Student: What are the two sequences?

Tutor: The target is a bacterial arginine repressor, or possibly one domain of it: MKTRRLSAIRQVVEGEPVHSQEELRQRLVTMGFDVTQATLSRDIKELGLVKRAADGAYQRAGGDAAPSTAAAAVALSRALGEFLLTVDVAQQLVVIKTGPGQAQMLALAVDRARLPDVVGTIAGDDTILVVCRDQRCAQSTRATLEHLASEA

The starting design is a 65-residue minibinder: SEQEEFYAVVARFYRRAKNRALRRGDEARRQELLESMRIQLDPLEPYGILPNYARDLRSLIADLQ

Backbone model:
Amino acid sequence: MKTRRLSAIRQVVEGEPVHSQEELRQRLVTMGFDVTQATLSRDIKELGLVKRAADGAYQRAGGDAAPSTAAAAVALSRALGEFLLTVDVAQQLVVIKTGPGQAQMLALAVDRARLPDVVGTIAGDDTILVVCRDQRCAQSTRATLEHLASEA
Amino acid sequence: SEQEEFYAVVARFYRRAKNRALRRGDEARRQELLESMRIQLDPLEPYGILPNYARDLRSLIADLQ
């Protein structure tokens, strides 16, 4: 029963946006699951569901959600240790080189870290451009990335 | 805040690197760490940004100077 209920919750949140716990409960009722808010609250925590910043809809933390910021810092350090070849600054850009085909994986870790000086990133095959607001932000971001890489 | 949580990890890594550089007598690494931390601290101090991280950096810099 619990396994079927948890699977139903995943199916609902993956198939359509759900913005509240009561909305999720109503969807589950139409699927034949009679759950209390207390039970559903525990299920949400067990599945690691969080609300997206963009629209407030539930999503899975393990698949599509960002980790906590402390966990993201550790994950970024590990990704830098594994994939970073070089890092340089060009004006407001931090230019990261990786091995072939590895840029997307490292860029995901950079994006998930939500670095405060970073406006956005673009990743190619072996290159990531990290866009900062100005050169001082880029130098500070480079220093952070180099330090995290060195401690991986 | 979430940013302070991220930078608490960064500071912990700086402290680890500092302890290692001092233990090894690695003067080149000591200077690299000082430069790295000063670059990060410079934009923070005038505006009170990330006050916990700035405090951590000031302490680490003092330890290495």
């Amino acid at each position: 029963m619990k396994t079927r209920r948890l699977s139903a919750i995943r199916q609902v949140v993956e198939g359509e946006p759900v913005h509240s716990q009561e909305e999720l409960r109503q969807r589950l009722v139409t699927m034949g699951f009679d759950v209390t808010q207390a039970t559903l609250s525990r299920d949400i925590k067990e599945l690691g569901l969080v609300k997206r910043a963009a629209d407030g809809a539930y999503q899975r933390a393990g698949g599509d959600a960002a980790p906590s910021t402390a966990a993201a810092a550790v994950a970024l350090s590990r990704a830098l240790g594994e994939f970073l070849l070089t890092v340089d600054v060009a004006q407001q850009l931090v230019v990261i080189k990786t091995g072939p085909g590895q840029a997307q994986m490292l860029a995901l870790a950079v994006d998930r870290a939500r670095l405060p000086d970073v406006v956005g990133t673009i990743a190619g095959d072996d290159t990531i451009l990290v866009v900062c607001r100005d050169q001082r932000c880029a130098q500070s971001t480079r220093a952070t990335l180099e330090h995290l890489a060195s401690e991986a | 805040s979430e940013q302070e949580e991220f930078y608490a990890v960064v500071a912990r890594f700086y402290r680890r690197a500092k302890n290692r550089a001092l233990r090894r007598g690695d003067e080149a690494r000591r200077q690299e760490l000082l430069e790295s931390m000063r670059i990060q601290l410079d934009p923070l101090e005038p505006y009170g940004i990330l006050p916990n991280y700035a405090r951590d950096l000031r302490s680490l810099i003092a330890d290495l100077q």

Student: Which site are we looking at?

Tutor: A mostly helical surface formed by target residues between T69 and S77, from A113 to D117, and between R136 and E151. All the structures and binding effects we discuss are computed, not measured. The starting design cannot be placed on the target with confidence. Each step makes substitutions in the parent, meaning the best design so far, and is compared with it.

Student: What does Y14N do, in the binder's first helix?

Tutor: It gives a predicted loss. An aromatic ring becomes a short polar amide, but neither version docks reliably, so there are no contacts to explain the result.

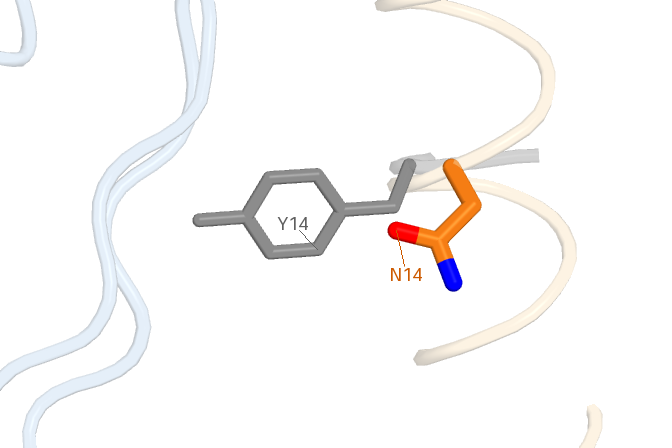
Y14N, with the old binder laid onto the new pose and no target residue near enough to draw; close-ups show old side chains in gray, new ones in orange and target residues in blue. These views use one predicted model apiece and draw its polar contacts as dashes; a bond that most other predictions lack is treated as absent in the text.

Student: And V9A/F13I, in the same helix?

Tutor: The pair underperforms in silico. Both side chains shrink while staying hydrophobic. The placement remains uncertain, and their effects cannot be separated.

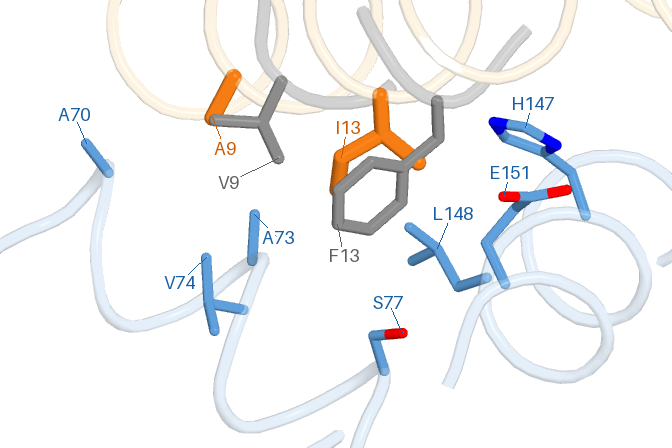
V9A/F13I with target residues A70, A73, V74, S77, H147, L148 and E151.

Student: What about I39L/Q40D, in the second helix?

Tutor: That is predicted to weaken binding. It reshapes one hydrophobic side chain and replaces a neutral amide with a shorter acid, without producing a dependable pose.

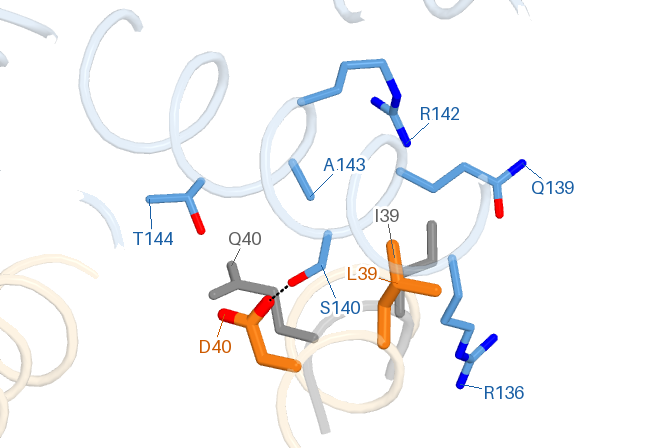
I39L/Q40D with target residues R136, Q139, S140, R142, A143 and T144.

Student: Suppose we take Q40M alone.

Tutor: This variant is expected to be a weaker binder. Methionine keeps roughly glutamine's reach but gives up its hydrogen-bonding amide. With the docking unresolved, I cannot say whether that is the cause.

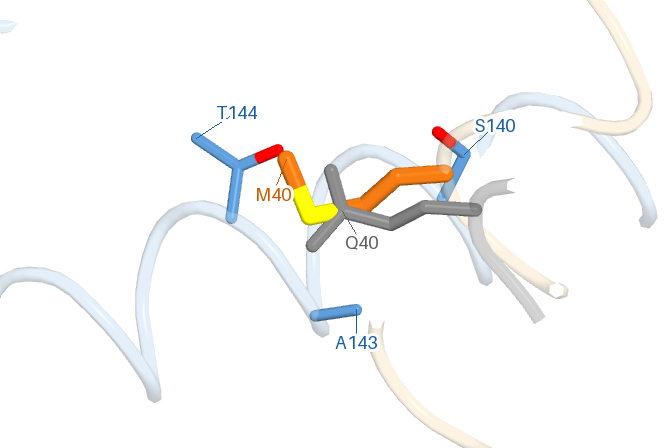
Q40M with target residues S140, A143 and T144.

Student: How does F6L fare?

Tutor: It is a predicted loss. Leucine offers less hydrophobic surface than phenylalanine near the start of the first helix, though neither model shows reliably what that surface touches.

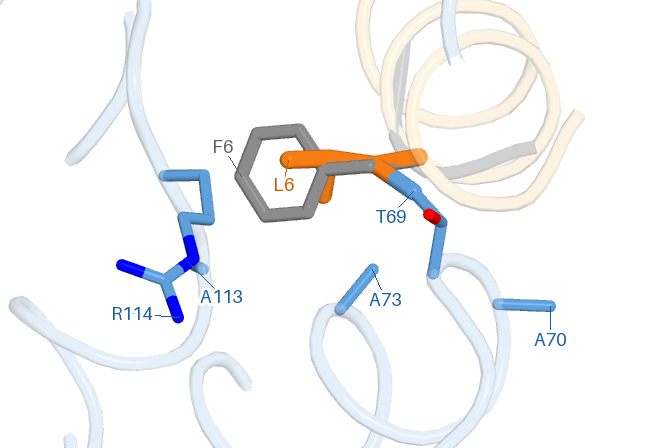
F6L with target residues T69, A70, A73, A113 and R114, the old binder laid onto the new pose.

Student: And a positive charge, with Q40R?

Tutor: It underperforms the parent in silico. The longer, basic side chain leaves the binder without a settled position, so no particular contact accounts for this.

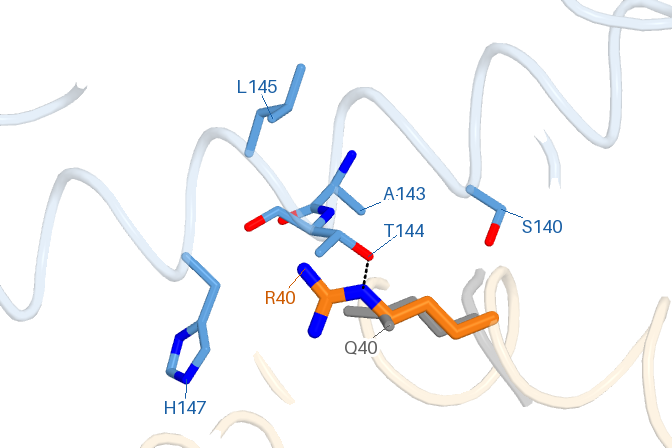
Q40R with target residues S140, A143, T144, L145 and H147.

Student: What happens with F6R/F13L?

Tutor: Binding is predicted to weaken. The first helix loses two aromatic rings and gains a charge, and the model still offers no trustworthy arrangement to interpret.

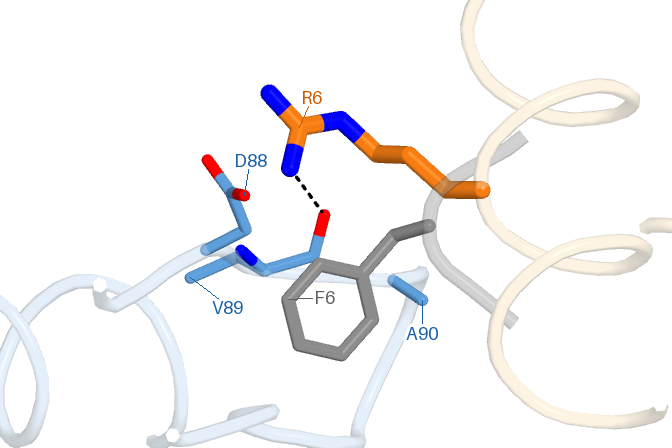
F6R with target residues D88, V89 and A90, the old binder laid onto the new pose.

Student: What of R20F/R29L, one substitution in each of those helices?

Tutor: We expect a weaker binder. Two positive side chains turn hydrophobic and can no longer form salt bridges, but the pose is too doubtful to link that to the outcome.

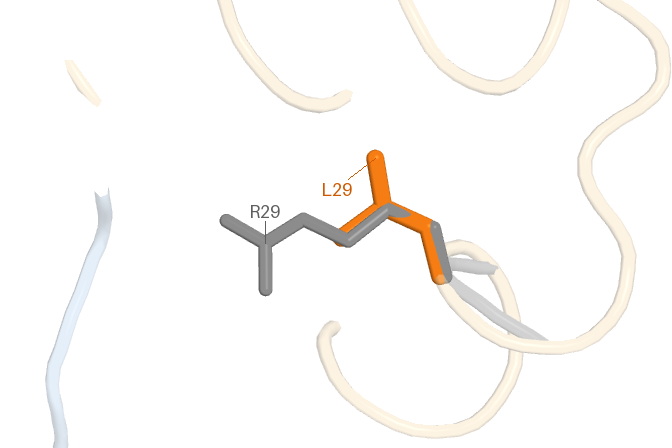
R29L, with the old binder laid onto the new pose and no target residue near enough to draw.

Student: And V9M/D42Y?

Tutor: That comes out as a predicted loss. It adds bulk to both helices and removes a negative charge from the second. Where the binder sits is still unclear.

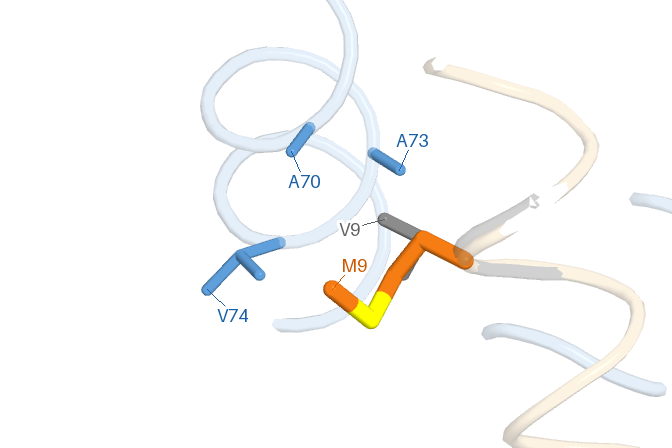
V9M with target residues A70, A73 and V74.

Student: How about Q40E/P43I?

Tutor: The combination underperforms in silico. Replacing proline restores a backbone NH in the second helix, but with isoleucine there and an acid at 40, no reliable pose emerges. The starting design remains the parent.

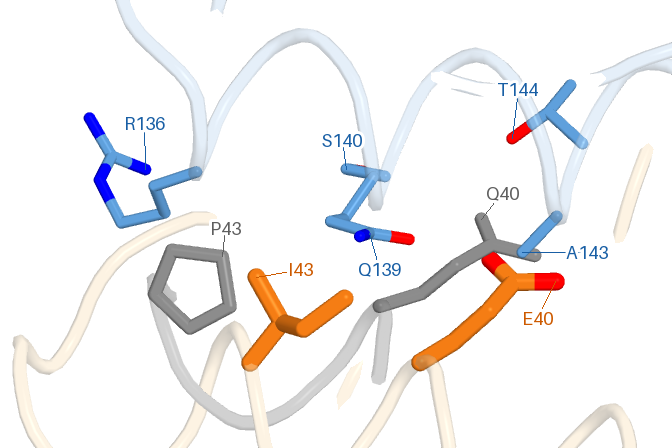
Q40E/P43I with target residues R136, Q139, S140, A143 and T144.

Student: What does P43D do?

Tutor: It is predicted to strengthen binding, and the binder now docks with confidence. Its D43 rests against the target's R136 and S140 and hydrogen-bonds to S140. A short acid plausibly suits a hydroxyl with a positive neighbour, even though the target's D117 puts another negative charge close by. Removing proline may help too, but that was not enough in Q40E/P43I. P43D is carried forward.

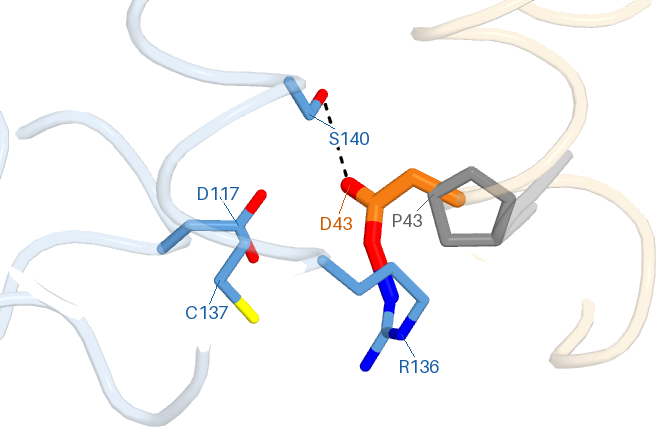
P43D with target residues D117, R136, C137 and S140.

Student: What does E2S/L50V do to that parent?

Tutor: The modelled interface improves. Like the glutamate before it, the binder's S2 lies against the target's T69 and makes a backbone hydrogen bond to it. It also adds a hydrogen bond to the target's E16, an acid that a hydroxyl should suit better than another acid does. In a binder loop, L50 only grazes the target's P116, and V50 makes no lasting contact. The new bond may explain the gain, but neither substitution is seen alone. Both join the parent.

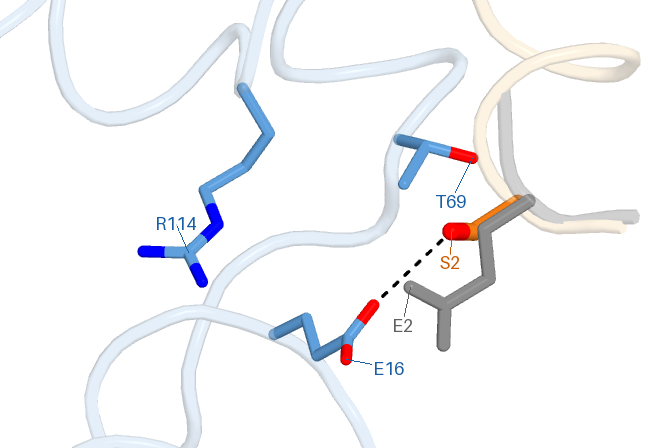
E2S with target residues E16, T69 and R114.

Student: And M37Y, in the second helix?

Tutor: That is a large predicted loss. The binder's M37 has no consistent contact with the target, yet with tyrosine there the docking becomes unreliable. The contacts do not explain it. Perhaps the rigid ring disturbs the way the binder's own helices fit together.

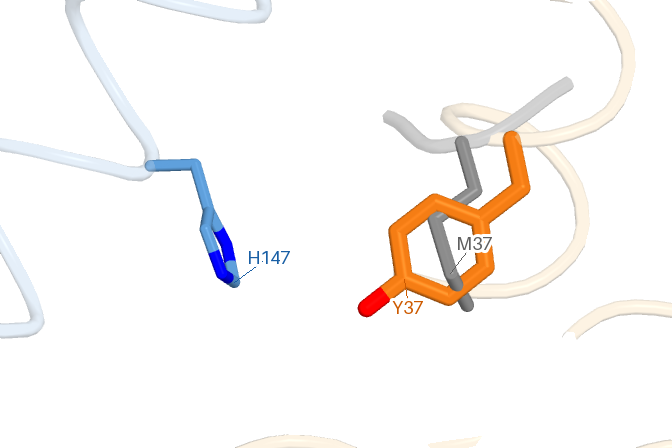
M37Y with target residue H147.

Student: What about R20K, which keeps the charge?

Tutor: It is predicted to weaken binding. The binder's R20 forms a salt bridge with the target's E151, whereas K20 holds no persistent contact. Arginine's longer reach and broad guanidinium group probably matter as well as its charge. The parent keeps R20.

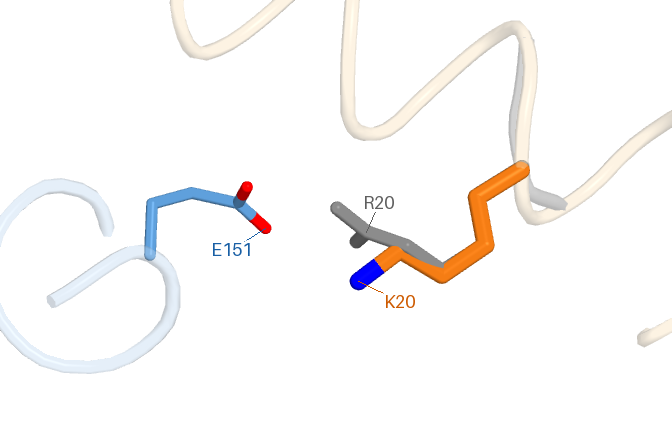
R20K with target residue E151.

Student: How does S2E/D43N compare?

Tutor: It is expected to be a much weaker binder, and it no longer has a dependable pose. In the parent, S2 engages the target's E16 and T69, while D43 hydrogen-bonds to the target's S140 and, in this model, forms a salt bridge with R136. Asparagine is similar in size but cannot make that bridge. Since an earlier parent docks with E2 and D43, I suspect the missing charge at 43, although this step does not isolate it. Neither substitution is kept.

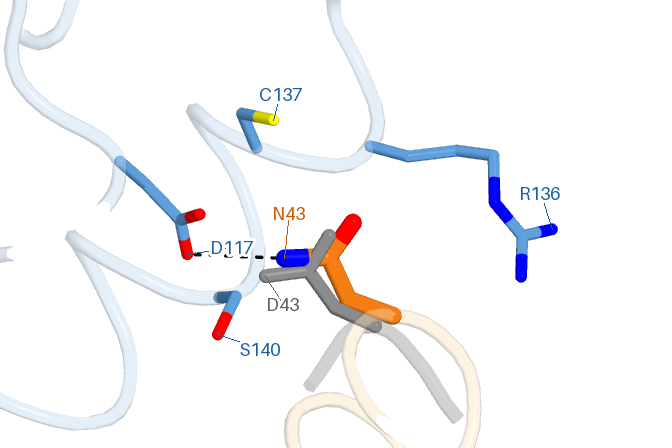
D43N with target residues D117, R136, C137 and S140.

Student: What happens with F13K/Y47R?

Tutor: The pair gives a large predicted gain. The binder's F13 lies against the target's H147, L148 and E151. K13 keeps all three contacts and adds hydrogen bonds to the target's S77 and the backbone of E151. Lysine's hydrocarbon stem seems to stand in for the ring while its amino group reaches polar partners. In the second helix, Y47 touches and hydrogen-bonds to the target's D117, and R47 makes a salt bridge with it instead.

Student: Does anything else shift?

Tutor: The binder's R16 loses its salt bridge and backbone hydrogen bond to the target's E151, and the binder's I39 loses contact with the target's S140. The new interactions apparently outweigh these, though I cannot divide the credit between the substitutions. Both are carried forward.

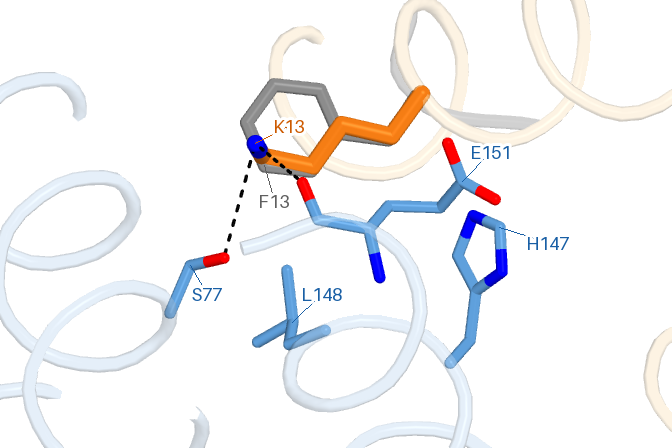
F13K with target residues S77, H147, L148 and E151.

Student: And Y14M?

Tutor: The modelled interface deteriorates. The binder's Y14 sits against the target's H147, with a backbone hydrogen bond to it, and M14 keeps the contact but not the bond. Elsewhere, the binder's F6 and V10 gain contact with the target's L148, and its S36 hydrogen-bonds to H147. However, the binder's E5, F6 and K13 lose their links to the target's T69, L76 and H147, respectively. This suggests that the tyrosine helps set how the whole first helix lies. Y14 stays.

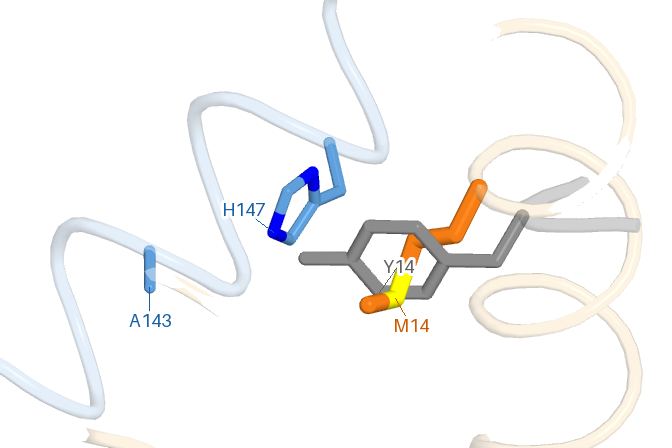
Y14M with target residues A143 and H147.

Student: Which design is best overall?

Tutor: The one carrying E2S/F13K/P43D/Y47R/L50V. It has a confidently modelled interface and far outperforms the start in silico.

Its sequence is: SSQEEFYAVVARKYRRAKNRALRRGDEARRQELLESMRIQLDDLEPRGIVPNYARDLRSLIADLQ

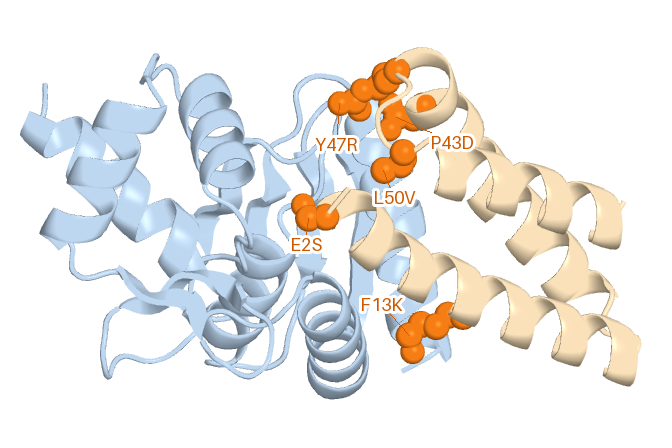
The final complex, with the target in pale blue, the binder in pale orange and the side chains that differ from the start as orange spheres.

Student: So what does this target want from a binder?

Tutor: The predictions favor hydrophobic contact framed by well-placed polar groups. On the hydrophobic side, the binder's F6 covers the target's A73, L76, A113 and L115, its V9 meets A70 and A73, and its Y7 and I49 meet P116. In the second helix, the binder's I39 touches the target's Q139, while Q40 lies against A143 and T144 and hydrogen-bonds to T144. These roles come from the final model, since the substitutions at 6, 9, 39 and 40 all precede a reliable pose.

Among polar groups, they favor a short acid at binder position 43, beside the target's R136 and S140, and arginine at 47, facing D117. The target's E151 draws salt bridges from the binder's R20 and R29. Position 13 suits a long side chain with a hydrogen-bond donor at its tip, and 14 suits tyrosine against the target's H147. The binder's S2 and E5 hydrogen-bond to the target's T69. The evidence for 2, 13 and 47 comes from paired substitutions.

Student: And what should a designer avoid?

Tutor: The predictions argue against lysine at 20, methionine at 14, tyrosine at 37 and probably losing the charge at 43. They also counsel caution with a swap that merely preserves charge, and with a residue that seems free to change because it does not touch the target.